# Substitutions in a nanobody against corrinoid adenosyltransferase

The target, a corrinoid adenosyltransferase from Phycisphaerae: MPLYTRTGDDGTTGTYGGGRTEKNSARMHAVGDVDELNASIGLLQNKKFQPLQSLLFDVGADLATPLASTQVRRIDANDILFLENWIDTTDEQNEQLKVFVLPGGSLQSAQLHFSRTVCRRAERSIITLLQNGECSSELVIFVNRLSDLLFALARFANKQDGVDDIPWTPRRTEQQ

The starting nanobody: EVQLVESGGGLVQAGGSLRLSCVASGITIGISINAWYRQPPGNERDWVATIYGSYLLYADSVKGRFTVSRDNAKNTLYLQMNSLEPEDTATYYCWDLLSEIWGQGTLVTVSS

Folding the sequences together gives this model.
């Protein structure tokens, strides 16, 4: 079997007339961005995040499956509440912030901030899919909360490693 | 003091069932996220199941066979394990997100 088939050379995946969609479809973008996000969390090599990775497989399956289908579990309000509780519990351990923070600190914290930025890109892709009527609003809410969770976890990782968050102060907060 | 104490492990034949318990003291089960993990002999600790309120999440390897639950009056987390397989042999640990405390574990051995 050849390593390539040439079926995507015109900007599509698969064969014409075979039911494949455009290579640049909003659905394929959103699924790919969530897959990347899940991989970035896997780089942490931290078993604490295995439930989150399982949920991200569910997100991917939901995104990949047309809304009329009942073949997959759909992300719902309870999944969102799970993330919100995780945020709240984690933030109980964090200091109250009054300023923006720079991404960084310990290795775990830096990677969590990276995953947060990947999550925000995935959110934009999912919003595009939602605007086309191709996914639920719960998926957008879920990934929005996930970026907040990753932020809280990145702060907590610095606290656990004894490293302060790196504050960012806008230059015009000084007397002018 | 804060403690999580697992019990209910033992030797069981494949196809059998066990119910694990995790009794908490010094913390309240059910106001935070709780989970079961397991460590097979010679391997790392792996996630099994998570509970928050009525929200339940399971690893693929145990879906349909294991059920996590809690009894708030007894401050106890449970893991009901059915249709046990030799691959389920491990030390089972409970975990609490708020306190970040682990229990000492209870050994489950599934023989064929």
């Amino acid at each position: 079997m050849p390593l390539y088939t040439r079926t995507g050379d015109d900007g599509t995946t698969g064969t014409y007339g075979g039911g494949r969609t455009e290579k640049n479809s909003a659905r394929m973008h959103a699924v790919g961005d969530v897959d990347e996000l899940n991989a970035s969390i896997g780089l942490l090599q931290n078993k604490k995040f295995q439930p989150l990775q399982s949920l991200l497989f569910d997100v991917g399956a939901d995104l990949a499956t047309p809304l009329a289908s009942t073949q997959v579990r759909r992300i719902d309000a309870n999944d969102i509440l799970f993330l919100e509780n995780w945020i709240d519990t984690t933030d109980e351990q964090n200091e109250q912030l009054k300023v923006f923070v720079l991404p960084g600190g310990s290795l775990q914290s830096a990677q969590l901030h990276f995953s947060r930025t990947v999550c925000r890109r995935a959110e934009r892709s999912i919003i595009t899919l939602l605007q086309n009527g191709e996914c639920s609003s719960e998926l957008v809410i879920f990934v929005n909360r996930l970026s907040d969770l990753l932020f809280a976890l990145a702060r907590f990782a610095n606290k656990q490693d004894g490293v302060d968050d790196i504050p960012w102060t806008p230059r015009r907060t000084e007397q002018q | 003091e804060v403690q999580l104490v697992e019990s209910g492990g033992g030797l069981v034949q494949a196809g059998g069932s066990l119910r694990l318990s995790c009794v908490a003291s010094g913390i309240t089960i059910g106001i935070s996220i709780n989970a079961w993990y397991r460590q097979p002999p010679g391997n790392e600790r792996d996630w099994v199941a998570t509970i928050y309120g009525s929200y339940l999440l399971y690893a693929d390897s145990v879906k349909g066979r294991f059920t996590v639950s809690r009894d708030n009056a007894k401050n106890t987390l449970y893991l009901q394990m059915n249709s046990l397989e030799p691959e389920d042999t491990a030390t089972y640990y409970c975990w609490d997100l708020l306190s970040e405390i682990w229990g000492q574990g209870t050994l489950v051995t599934v023989s064929s």

The site is largely helical. The binder's CDR loops gather around the target's aromatic Phe82 and Trp86 and reach its Phe156 and Gln160. In the binder's framework, Tyr37, Glu44 and Asp46 engage target Lys47, while Trp47 lies against target Gln50, Pro51 and Ser54. Numbering is sequential along each chain and follows no antibody scheme.

All structures and effects here are computed rather than measured, and come from comparing predicted interfaces. Each mutant is made from the template, the best design so far, and judged against it.

## I33N, Y52T and L97N

Binder Ile33 touches target Phe82 and Trp86, Tyr52 meets target Phe82 and hydrogen-bonds to Asn85, and Leu97 rests on target Trp86 and Thr89. What do small polar replacements do?

Result: They are predicted to be tolerated, and the template stays. Asn33 loses target Trp86, Thr52 lacks the hydrogen bond, and Asn97 only grazes the target. A new contact between binder Ser32 and target Thr89 may partly compensate.

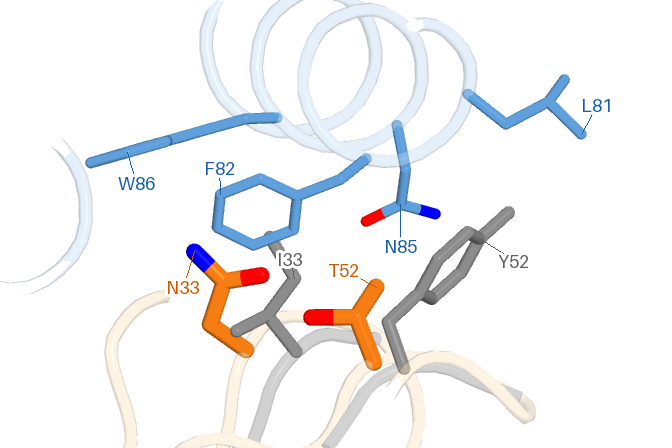
Y52T and I33N near target Phe82, Asn85 and Trp86, with old side chains gray, new ones orange and target residues blue. Here and below, any dashes link polar atoms that lie close in one sampled model; only those that persist from model to model count as bonds in the text.

## E100Q

Binder Glu100 lies against target Phe156 and hydrogen-bonds to Gln160. What happens when its acid becomes an amide?

Result: The substitution is predicted to impair binding severely, and no reliable pose emerges. Since glutamine is nearly the same size, the likely cause is the loss of negative charge near target Lys48.

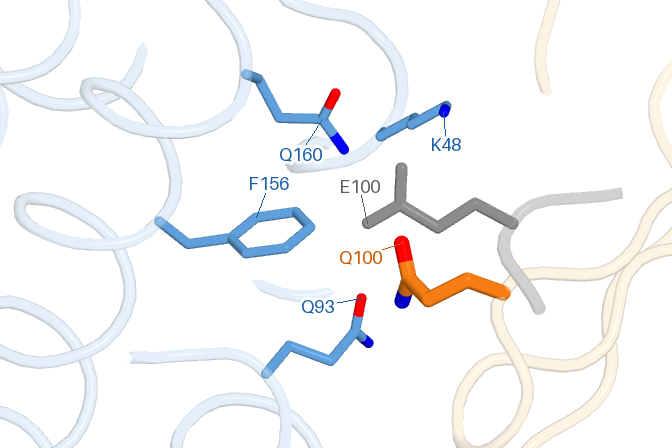
E100Q with target Lys48, Gln93, Phe156 and Gln160.

## G53K

Gly53, in the binder's CDR2, has no steady contact with the target. How does lysine fare there?

Result: G53K is predicted to improve binding, and this mutant becomes the template. Lys53 makes no steady contact either, so its own contacts do not explain the gain. Replacing a flexible glycine may alter how the loop sits.

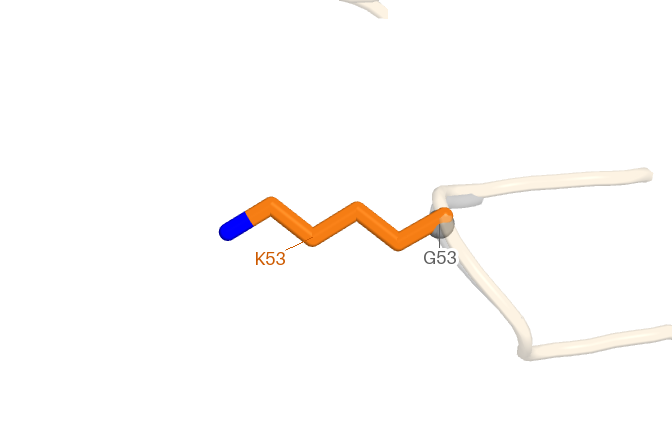
G53K, with no target residue close enough to be drawn.

## Y58N and L97F

Binder Tyr58 only brushes target Ser54, while Leu97 sits on target Trp86 and Thr89. What if the first loses its ring and the second gains one?

Result: The pair is predicted to be highly damaging. Without a dependable pose, contacts cannot show which substitution is responsible.

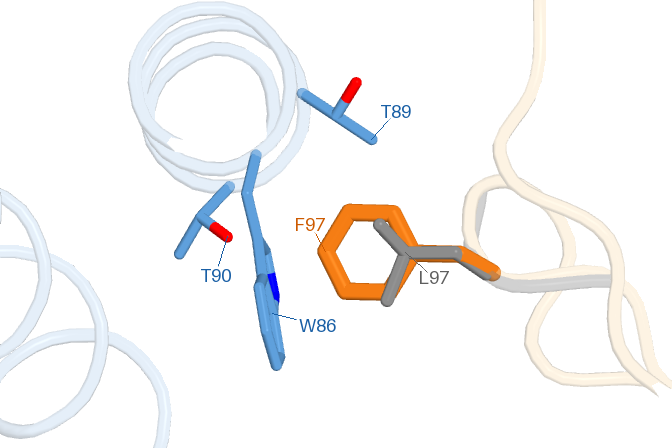
L97F, laid onto the template's pose, with target Trp86, Thr89 and Thr90.

## Y52L and E100D

In this template, binder Tyr52 hydrogen-bonds to target Asn85. Binder Glu100 forms a salt bridge with target Lys48, touches Phe156 and hydrogen-bonds to Gln160. What comes of a leucine and a shorter acid?

Result: Together they are predicted to improve binding greatly, and both enter the template. Leu52 contacts target Phe82 and Asn85, Asp100 keeps the salt bridge and hydrogen bond, and binder Trp102 now meets target Lys48. Nonpolar packing on Phe82 and a closer fit around Lys48 could each contribute.

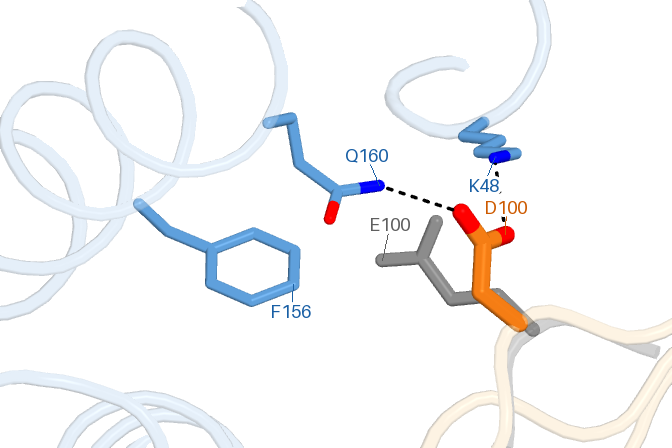
E100D with target Lys48, Phe156 and Gln160.

## L97F and S99N

Binder Leu97 contacts target Trp86 and Thr89, whereas Ser99 has no steady partner. How do phenylalanine and asparagine compare?

Result: This mutant is predicted to impair binding. Phe97 reaches target Trp86, Thr90, Leu153 and Phe156, but binder Ile33 and Thr50 come away from target Phe82. That loss may outweigh the new packing, though neither substitution can be singled out.

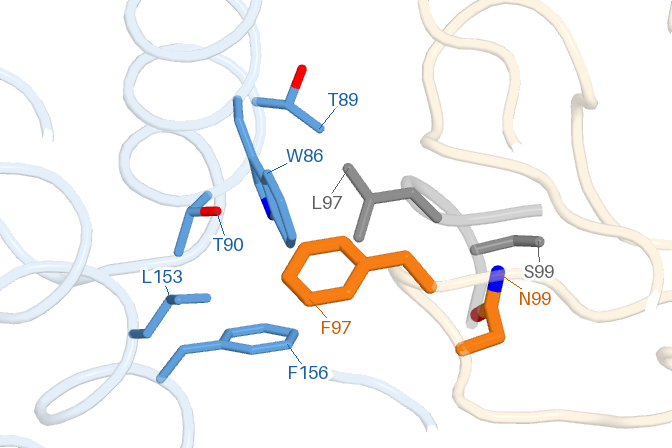
L97F and S99N with target Trp86, Thr90, Leu153 and Phe156.

## W95Y and L98H

Binder Trp95 leans on target Lys48. Binder Leu98 touches target Thr89 and hydrogen-bonds through its backbone to target Gln93. What changes with tyrosine and histidine?

Result: Predicted binding is about the same, so the template stands. Tyr95 and His98 keep the respective packing partners, which may be why losing the backbone bond, and binder Leu97's contact with target Thr89, costs little.

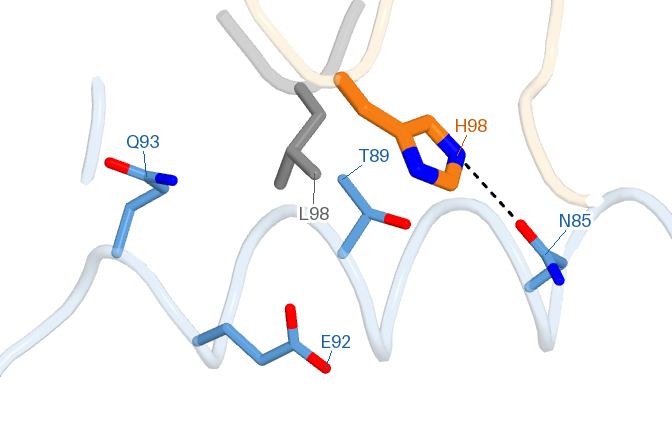
L98H with target Asn85, Thr89, Glu92 and Gln93.

## L57M, W95E and L98D

Binder Leu57 covers target Pro51 and Leu55, Trp95 meets target Lys48, and Leu98 engages target Thr89 and Gln93. What follows from a methionine and two acids?

Result: Severe damage to binding is predicted. The pose shifts, the new side chains make little contact, and binder Asp46 loses its salt bridge to target Lys47. Trading hydrophobic bulk for charge may unseat CDR3, although L57M could share the blame.

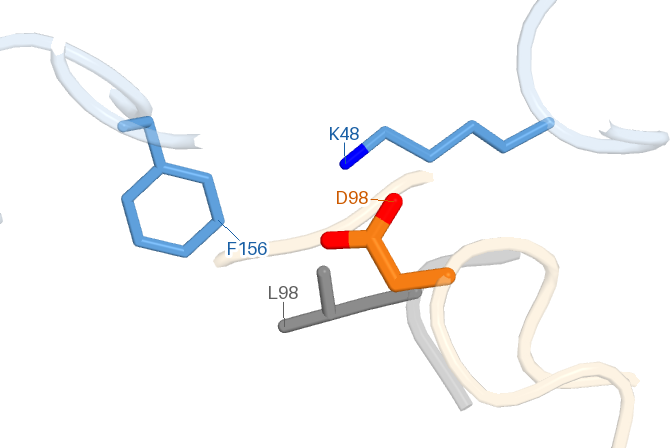
L98D, with the old binder laid onto the new pose, near target Lys48 and Phe156.

## I31T

Ile31, in the binder's CDR1, makes no consistent target contact. Does a threonine there matter?

Result: It is predicted to be tolerated, and the template is unchanged. Thr31 merely skims target Asn85, which suggests a peripheral position.

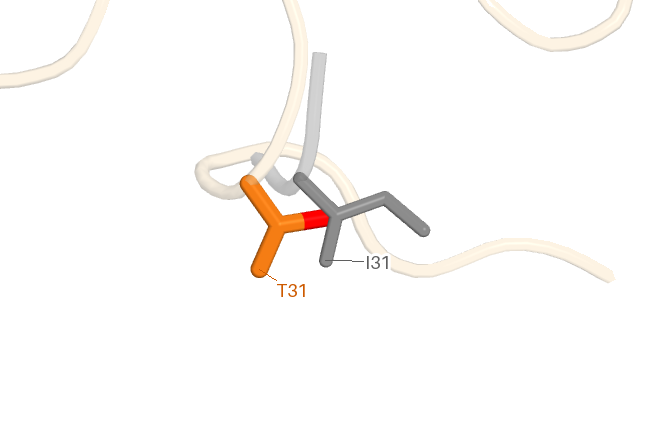
I31T, with no target residue near enough to show.

## L97M and D100E

Binder Leu97 lies on target Trp86 and Thr89, and Asp100 bonds with target Lys48 and Gln160. What is the effect of lengthening both side chains?

Result: The combination is predicted to impair binding sharply. Both new residues keep the same partners, while binder Trp102 leaves target Lys48. The longer acid may loosen the fit there, but the contacts hardly explain so large a drop, and Met97 may contribute.

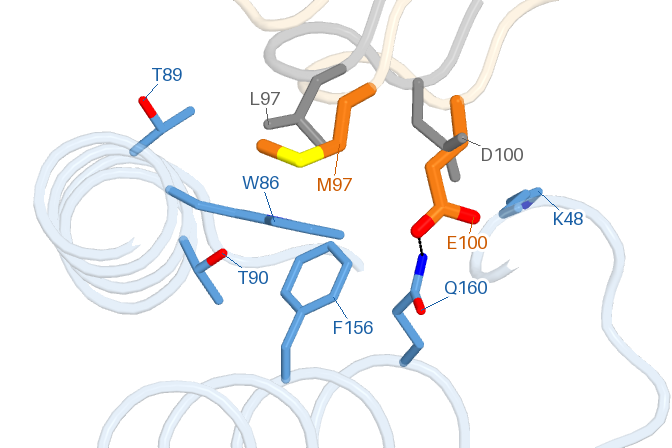
L97M and D100E with target Lys48, Trp86, Thr89 and Gln160.

## L52D, Y58F and L97I

Binder Leu52 touches target Phe82 and Asn85, Tyr58 grazes target Ser54, and Leu97 meets target Trp86 and Thr89. How do aspartate, phenylalanine and isoleucine fare?

Result: They are predicted to be very damaging. Asp52 gains a hydrogen bond to target Asn85, but Ile97 loses target Thr89, and binder Asp100 and Trp102 lose their hold on target Lys48. Either charge beside target Phe82 or a disturbed CDR3 could be responsible.

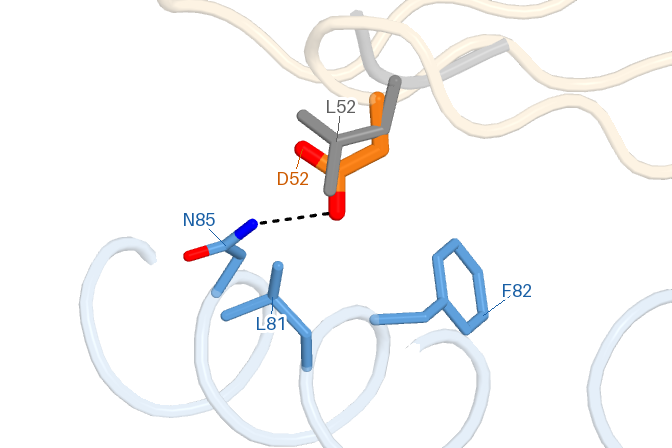
L52D with target Leu81, Phe82 and Asn85.

## Y55R, L97F and D100E

Binder Tyr55 rests on target Asn78, Asp79 and Phe82, hydrogen-bonding to Asp79. Binder Leu97 touches target Trp86 and Thr89, and Asp100 pairs with target Lys48 and Gln160. What happens when all three change?

Result: A large loss of binding is predicted. The pose shifts, and Arg55 hydrogen-bonds to target Asn78 instead of Asp79. Binder Ile33 leaves target Phe82, and the salt bridge from binder Asp46 to target Lys47 breaks. The cost is probably spread across the interface.

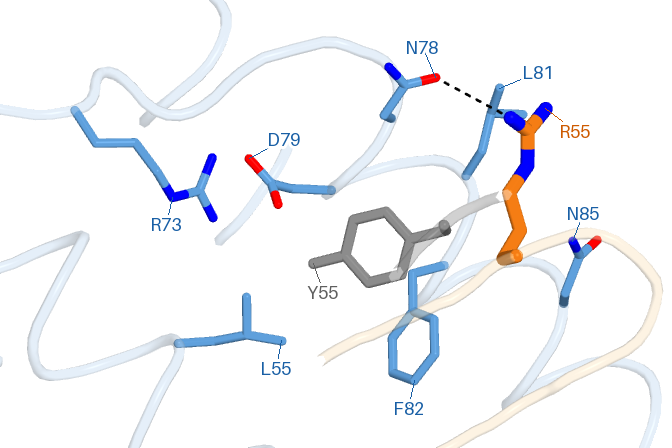
Y55R with target Asn78, Asp79, Leu81 and Phe82.

## I33L

Binder Ile33 sits against target Phe82 and Trp86. Does its isomer leucine behave differently?

Result: The substitution is predicted to be neutral, and the template keeps isoleucine. Leu33 touches the same rings, and gains and losses elsewhere appear to balance: target Trp86, for example, gains binder Leu52 but loses binder Leu97.

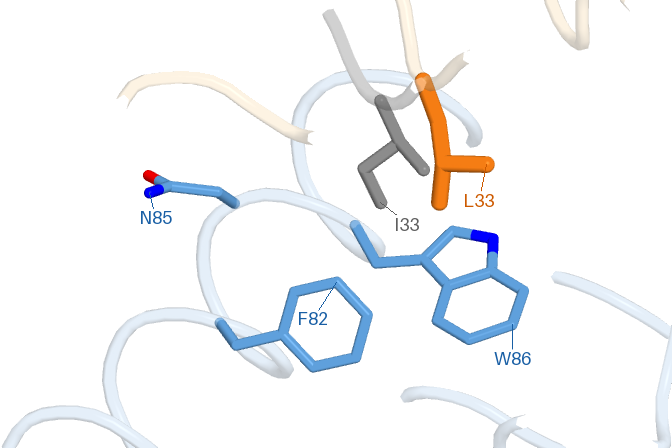
I33L with target Phe82, Asn85 and Trp86.

## I33F

What if binder Ile33, facing target Phe82 and Trp86, becomes aromatic itself?

Result: Phenylalanine is predicted to impair binding. It still contacts both rings, but binder Leu98 loses its backbone bond to target Gln93. That bond also disappears with the tolerated I33L, so excess bulk is the likelier explanation.

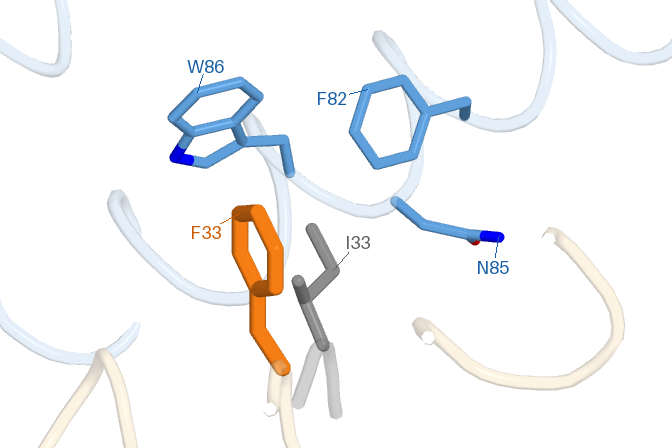
I33F with target Phe82, Asn85 and Trp86.

## L52E

Binder Leu52 offers a nonpolar surface to target Phe82 and Asn85. How does glutamate compare?

Result: L52E is predicted to be damaging. Glu52 keeps both partners and adds a hydrogen bond to target Asn85, while binder Leu98 loses its backbone bond. The new bond probably cannot repay the cost of stripping water from a charge beside an aromatic ring.

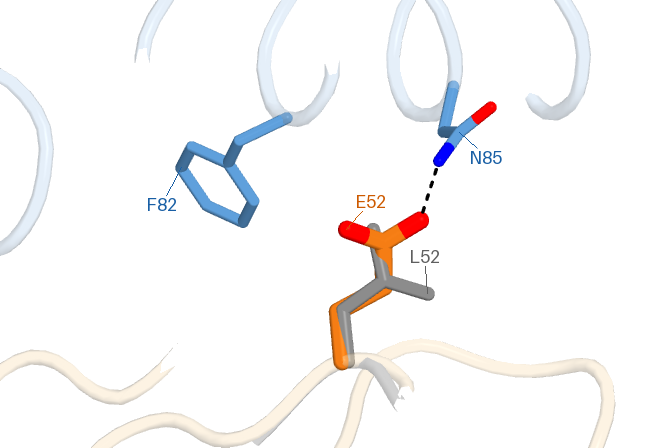
L52E with target Phe82 and Asn85.

## S32M, L52G and L97H

Binder Ser32 brushes target Asn85 and Thr89, Leu52 meets target Phe82 and Asn85, and Leu97 covers target Trp86 and Thr89. What do methionine, glycine and histidine bring?

Result: They are predicted to impair binding greatly, leaving no trustworthy pose. Removing both leucines plausibly deprives the target's aromatic patch of packing, though the individual effects are unknown.

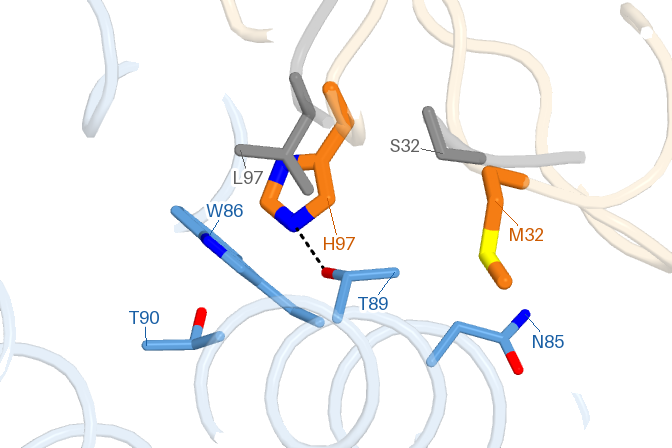
L97H and S32M with target Asn85, Trp86, Thr89 and Thr90.

## N34L, K53L and L97M

Binder Asn34 and Lys53 lack steady target contacts, and Leu97 touches target Trp86 and Thr89. What about two new leucines and a methionine?

Result: This mutant is predicted to be severely damaging, and its placement is uncertain. Contacts offer no explanation, although residues that do not touch the target may still support the loops that do.

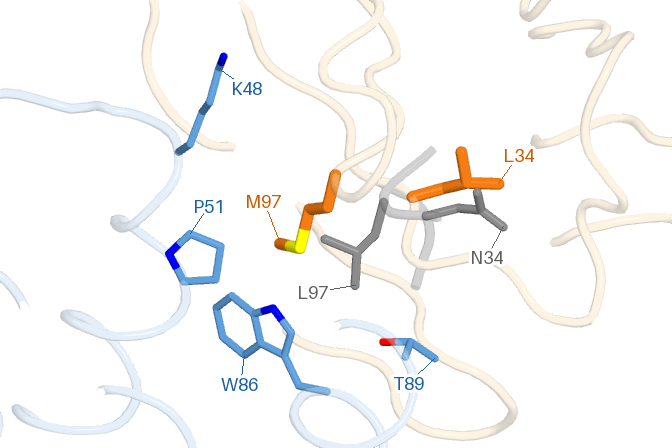
L97M and N34L with target Lys48, Pro51, Trp86 and Thr89.

## I31T, I33L and L97F

Binder Ile31 has no steady partner, Ile33 meets target Phe82 and Trp86, and Leu97 meets target Trp86 and Thr89. How do these substitutions behave together?

Result: The combination is predicted to be advantageous and becomes the template. Phe97 contacts target Trp86, Thr90, Leu153 and Phe156, Leu33 holds target Phe82 and Trp86, and Thr31 grazes target Thr89. Hydrogen bonds to target Gln93 and Gln160 are lost, but broader packing seems to outweigh them. Leu33 may accommodate Phe97 better than Ile33 does, although no mutant isolates that pairing.

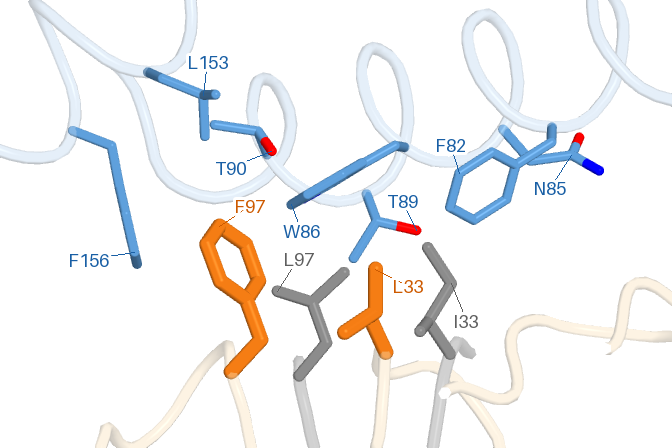
L97F and I33L with target Phe82, Trp86, Thr90, Leu153 and Phe156.

## What this target wants from a binder

The best design carries I31T, I33L, Y52L, G53K, L97F and E100D, and is predicted to bind far better than the starting nanobody, with a confidently modelled interface.

Its sequence: EVQLVESGGGLVQAGGSLRLSCVASGITIGTSLNAWYRQPPGNERDWVATILKSYLLYADSVKGRFTVSRDNAKNTLYLQMNSLEPEDTATYYCWDFLSDIWGQGTLVTVSS

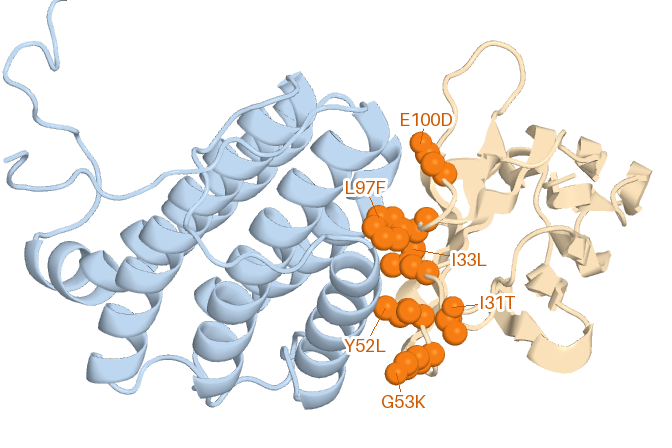
The whole final complex, with the target pale blue, the binder pale orange and side chains that differ from the start as orange spheres.

The predictions favor hydrophobic packing over target Phe82 and Trp86, with leucine or isoleucine at binder position 33 and leucine at 52. Phenylalanine at 97 extends this packing to target Leu153 and Phe156, but depends on context: it is part of a gain only alongside I31T and I33L.

They also favor acids facing the target's lysines. Binder Asp100 pairs with target Lys48, flanked by binder Trp95 and Trp102. Binder Glu44 and Asp46 pair with target Lys47, though neither is varied. Binder Tyr37, Trp47, Thr50, Tyr55, Leu57 and Leu98 fill out the modelled interface, and lysine is preferred to glycine at 53.

Single substitutions argue against phenylalanine at 33, glutamate at 52 and a neutral amide at 100. Combined ones, less conclusively, warn against acids at 95 and 98, methionine at 97, and a return to glutamate at 100. Overall, the predictions favor well-fitted nonpolar side chains and intact salt bridges over an extra hydrogen bond.